Reading an antibody interface on a DUF2642 domain-containing protein

An aspartate sat on a helix of our target, a DUF2642 domain-containing protein, placing a negative charge right beside a patch of isoleucines. Facing it was an antibody Fv, whose heavy and light chains I'll call HC and LC. Every structure and binding outcome here was computed, and none was measured at the bench.

Here was the target: MNKFKTDIEIIDWLNSLEWIEEVRVSPVEIVGKISGKTTSIDKEDFALINTYIENRYYILFDSRVICIERFNA

And here was the starting design: VH: EVQLVQSGAEVKKPGSSVKVSCKASGYTFSNYYISWVRQAPGQGLEWMGEIIPIFGSAYYAQKFQGRVTITADESTSTAYMELSSLRSEDTAVYYCARVPFSGGRALDYWGQGTLVTVSS VL: NFMLTQPHSVSESPGKTVTISCTRSSGSIGKKSLQWYQQRPGSAPTTVIYRASNRPSGVPDRFSGSIDSSSNSASLTISGLKTEDEADYYCQSLDSIYYGPVFGGGTKLTVL

Numbering ran sequentially along each chain, with no antibody scheme, and residues without an HC or LC label belong to the target.

That aspartate, D12, formed a salt bridge with HC R105 and touched LC L94. HC Y33, HC Y59 and HC R105 gathered around nearby I8, while HC F101 rested on I11 and V25. The backbones of HC F101 and HC G103 hydrogen-bonded to N15, and HC S102 bonded to the backbone of V23, in a strand. HC I54 and HC F55 covered the stretch from V25 to P27, and LC K32 paired with E18.

We begin with HC S102Y, which made for a far worse predicted binder. The serine had hydrogen-bonded to the V23 backbone, but with tyrosine the antibody could not be placed with confidence. Perhaps a hydroxyl at the end of a large ring could not reach the same spot. Serine stayed.

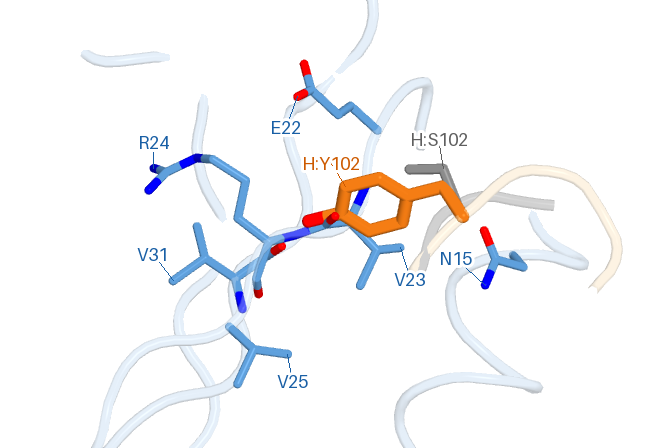
HC S102Y is laid onto the earlier design's pose near target N15, E22 and V23, with the old side chain gray, the new one orange and target residues blue. Here and below, any dashes link polar atoms that lie close in one sampled model; a bond that most other predictions lack is treated as absent in the text.

With HC E50D, predicted binding improved relative to the starting design. The glutamate, in CDR-H2, had only grazed I8, and the shorter aspartate kept the charge while making no consistent contact with the target. The contacts did not explain the gain. This variant became the best design so far.

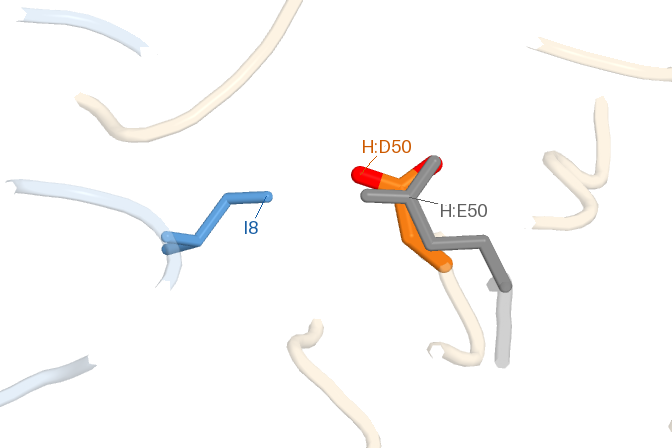
HC E50D is shown with target I8.

Introduced into that design, HC S102K was a large setback for predicted binding. A long, charged lysine replaced the serine that had bonded to V23, and no reliable binding arrangement emerged. The replacement was dropped.

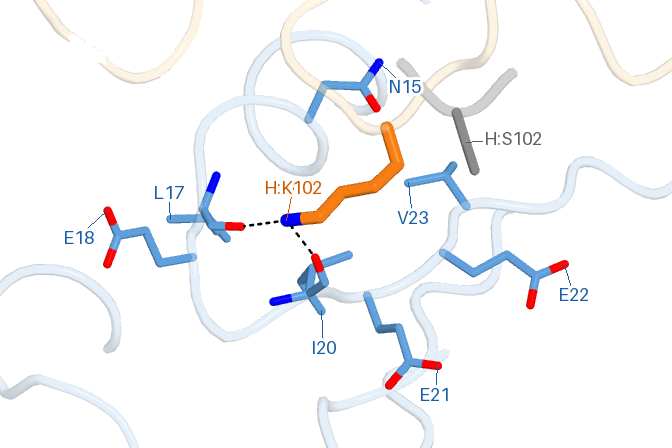
HC S102K is shown among target residues including N15, E18, E21, E22 and V23.

The HC F55Y replacement enhanced predicted affinity. Phenylalanine, in CDR-H2, had lain against D7, V25, I30 and R70. Tyrosine preserved all of that, added P27, and hydrogen-bonded to the backbones of S26 and E29. This part of the target seemed to suit a ring with a polar tip, able to cover nonpolar side chains while satisfying the main chain beside them. HC Y55 was carried forward.

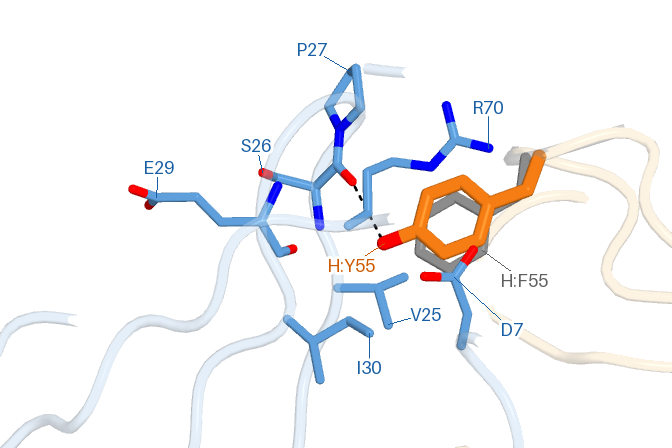
HC F55Y is shown with target D7, V25, S26, P27, E29, I30 and R70.

Against the target, HC Y55W made for an essentially unchanged binder in the prediction. Tryptophan retained the tyrosine's packing and its bond to the S26 backbone, gave up the bond to E29, and reached I11. The extra packing may have offset the missing bond. With no clear gain, tyrosine remained.

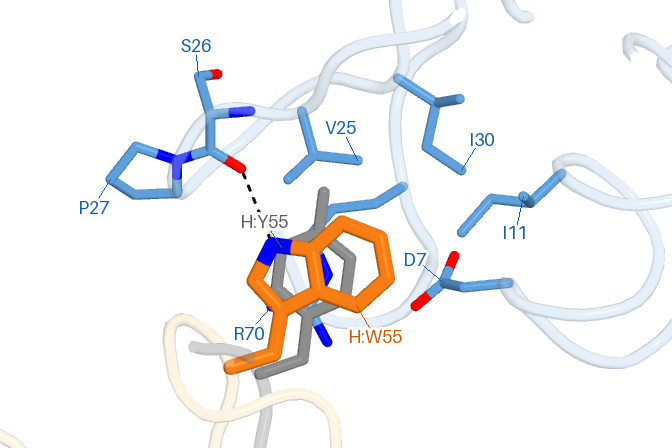
HC Y55W is shown with target D7, I11, V25, S26, P27, I30 and R70.

For HC S102M, computed binding weakened sharply relative to the best design so far. Methionine had no hydroxyl to offer the V23 backbone, and the modelled complex was too uncertain to show what it did instead. It was not kept.

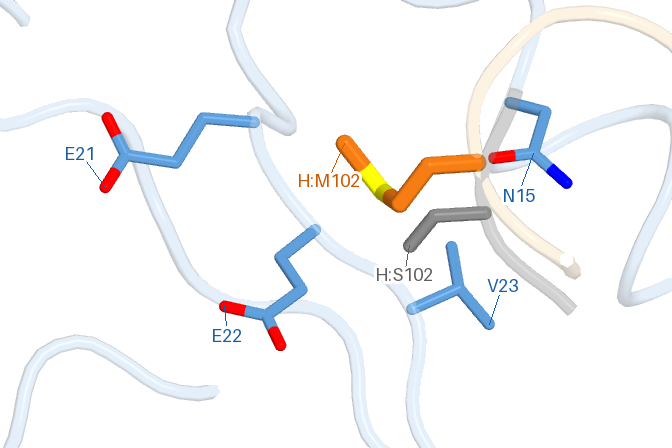
HC S102M is shown near target N15, E21, E22 and V23.

Introduced into CDR-H1, HC Y33W was a setback for predicted binding. Tyrosine had rested on I8, and tryptophan touched both I8 and I11. Elsewhere, though, HC R105 lost its contact with I8, and LC K32 lost a hydrogen bond to the I20 backbone. The larger ring may have won its extra contact by unsettling the rest of the interface, so tyrosine stayed.

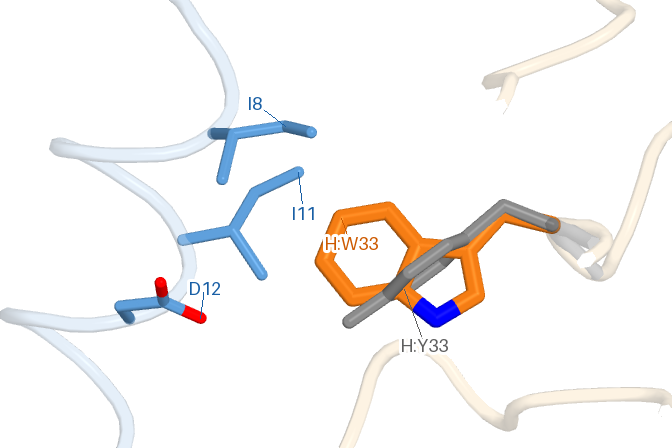
HC Y33W is shown with target I8, I11 and D12.

The HC S102A replacement greatly reduced predicted affinity. Alanine merely brushed N15 and V23, and the hydrogen bond was gone. Alanine is serine without the hydroxyl, so crowding was an unlikely explanation, and the comparison pointed to the hydroxyl itself. Serine was retained.

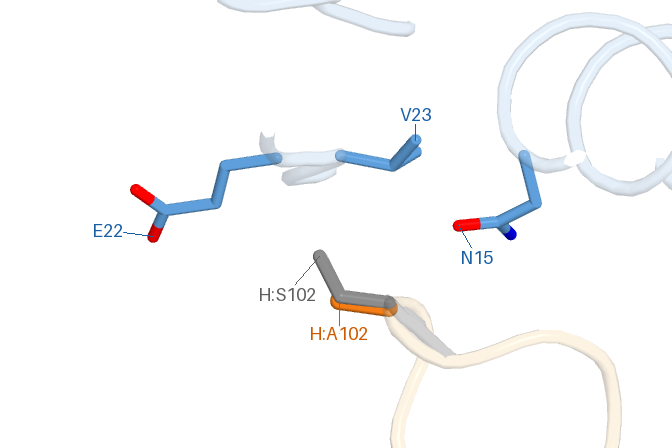
HC S102A is shown near target N15, E22 and V23.

Next door in CDR-H3, HC G103R made for a worse predicted binder. The glycine backbone had bonded to N15, whereas arginine hardly reached that residue. A new contact between HC S102 and E22 evidently did not compensate. Glycine can adopt backbone angles that other residues resist, which this loop may have needed, and it stayed.

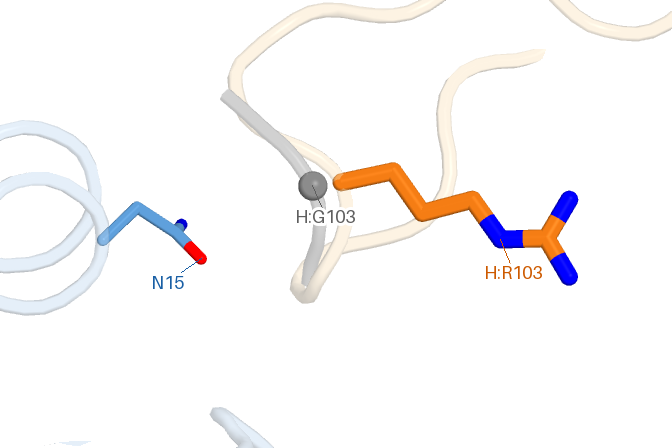
HC G103R is shown with target N15.

With HC S102G, modelled binding fell far below that of the best design so far. Removing the side chain removed the group that had bonded to V23, and the antibody found no dependable placement. Smallness alone was apparently not enough, and the variant was set aside.

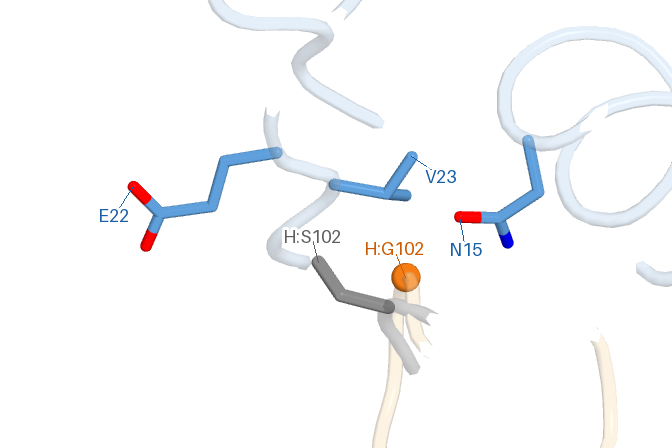
HC S102G is laid onto the earlier design's pose near target N15, E22 and V23.

Introduced into CDR-L3, LC Y98G was an improvement for predicted binding. Tyrosine had leaned on E9, while glycine hydrogen-bonded through its backbone to D12. Its neighbour LC I97 gained contacts with D12 and W13, although LC L94 left D12 and LC K32 lost its bond to the I20 backbone. My reading is that glycine let the loop settle differently against the helix. This became the best design so far.

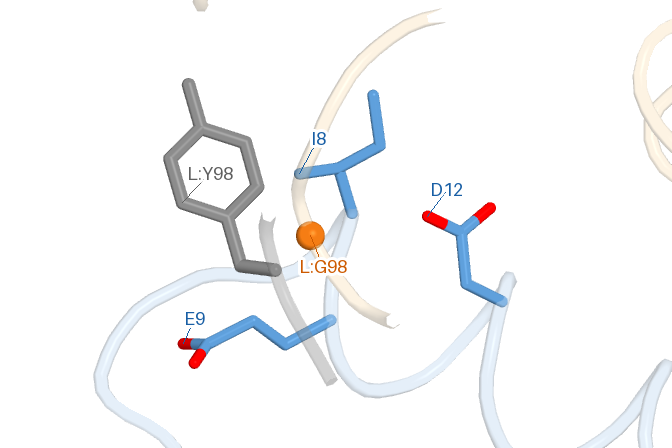
LC Y98G is shown with target I8, E9 and D12.

The HC S102E replacement cut predicted affinity severely. In place of serine's bond to V23, glutamate pressed against E22, bringing negative charges together. Repulsion probably added to the cost of the lost bond, and the replacement was discarded.

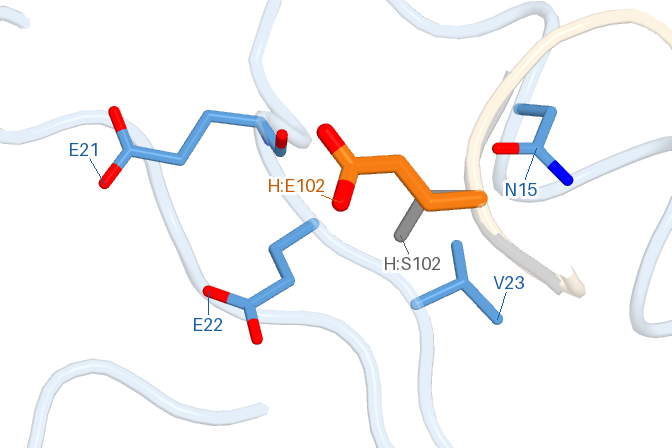
HC S102E is shown near target N15, E21, E22 and V23.

Against the target, HC G103T made for a worse computed binder. Threonine lost the backbone bond to N15 and only skimmed that residue. HC Y33 also came off I11, which it touched in the best design so far, while LC K32 regained its bond to I20 and LC L94 returned to D12. Like arginine, threonine may have disturbed a loop shape that glycine allowed. Glycine was kept.

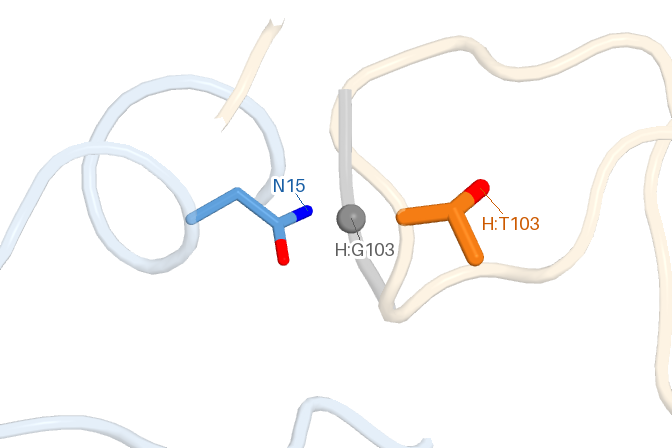
HC G103T is shown with target N15.

For LC G98S, predicted binding weakened greatly relative to the best design so far. The backbone bond to D12 vanished, and serine made no lasting contact. LC I97 lost F4 and E9 and HC Y33 lost I11, though LC L94 regained D12. Even a small side chain seemed to upset this loop, suggesting that glycine's backbone freedom mattered beyond the removal of tyrosine's bulk. LC G98 remained.

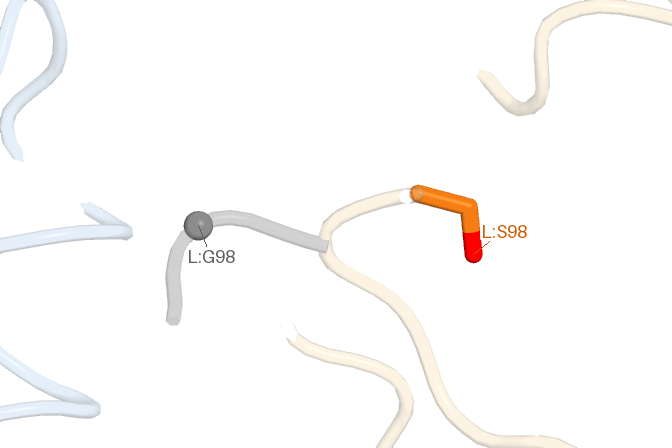
LC G98S is shown with the old binder laid onto the new pose and no target residue near enough to draw.

Introduced into this binder, HC S102L was a setback for expected binding. Leucine traded the V23 hydrogen bond for packing against N15, E21, E22 and V23. HC G104 and LC R51 gained hydrogen bonds to N15 and LC L94 touched D12, while LC K32 lost a bond to the L17 backbone. The new contacts may have softened the loss, which was milder than for the earlier replacements here, but serine stayed.

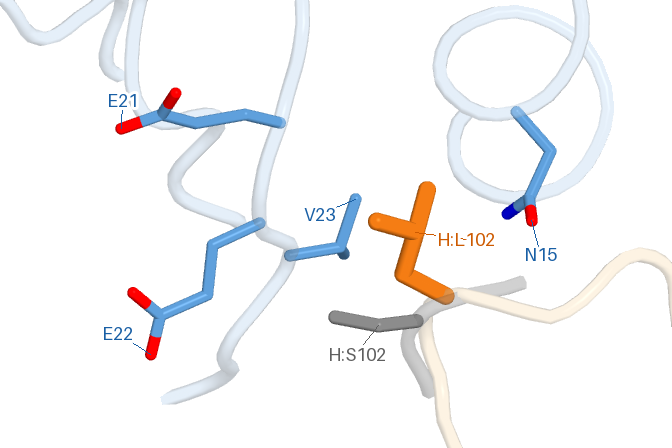
HC S102L is shown with target N15, E21, E22 and V23.

The HC S102K replacement, now in a design that also carried HC Y55 and LC G98, greatly reduced predicted affinity. This time lysine lay against E21 and E22, without the V23 bond. LC L94 picked up D12, and HC Y33 lost I11. Acidic neighbours might look inviting for a lysine, but no salt bridge appeared, and it was again dropped.

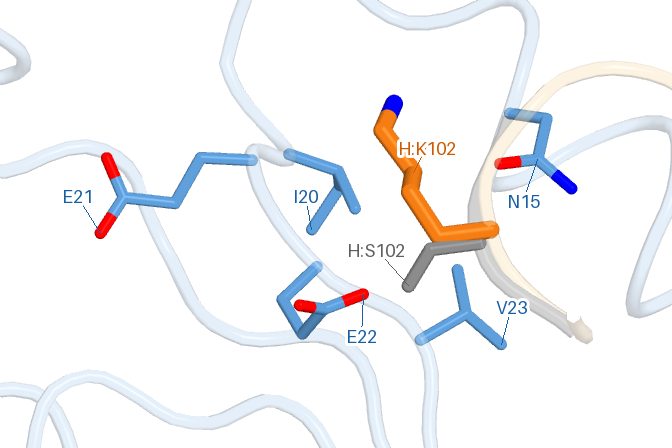
HC S102K is shown with target N15, I20, E21, E22 and V23.

In CDR-H3, HC R105F made for a far worse predicted binder. Arginine had both lain along I8 and paired its charge with D12, and with phenylalanine no trustworthy complex emerged. A ring might cover an isoleucine, but it could not supply the salt bridge, which was the likely cost. Arginine stayed.

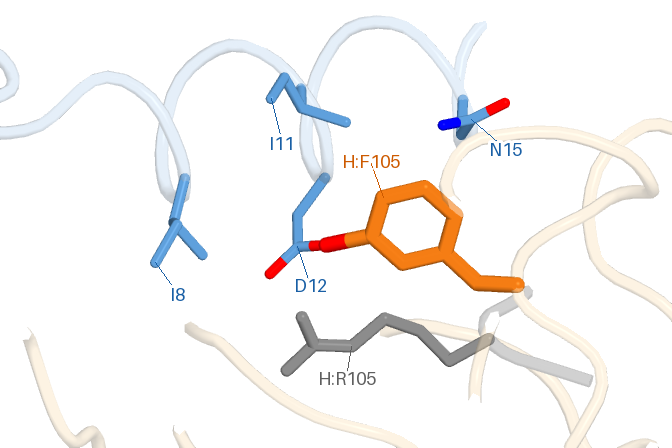
HC R105F is shown near target I8, I11, D12 and N15.

The best design overall carried HC E50D, HC F55Y and LC Y98G. It was predicted to bind far better than the start, with a confidently modelled interface.

Here was that design: VH: EVQLVQSGAEVKKPGSSVKVSCKASGYTFSNYYISWVRQAPGQGLEWMGDIIPIYGSAYYAQKFQGRVTITADESTSTAYMELSSLRSEDTAVYYCARVPFSGGRALDYWGQGTLVTVSS VL: NFMLTQPHSVSESPGKTVTISCTRSSGSIGKKSLQWYQQRPGSAPTTVIYRASNRPSGVPDRFSGSIDSSSNSASLTISGLKTEDEADYYCQSLDSIGYGPVFGGGTKLTVL

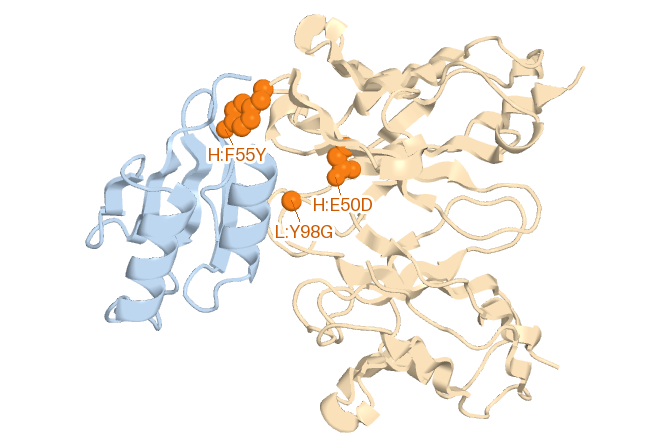
The whole final complex is shown with the target pale blue, the binder pale orange and the side chains that differ from the start as orange spheres.

So what did this target want? In CDR-H3, the predictions favored serine at HC 102 for the V23 backbone, glycine at HC 103 for N15, and arginine at HC 105 for I8 and D12. At HC 55 they favored an aromatic ring able to donate a hydrogen bond, with tyrosine and tryptophan about equal. They preferred tyrosine to tryptophan at HC 33, and aspartate to glutamate at HC 50, the latter for no visible reason. On the light chain they favored glycine at LC 98, bonding to D12 while LC I97 covered F4, E9, D12 and W13. HC I54, HC Y59 and HC F101 supplied further packing but were never varied.

The predictions argued against adding side chains at either of those glycines, placing an acid beside E22, removing the charge facing D12, and trading serine's well-placed hydrogen bond for a larger contact surface.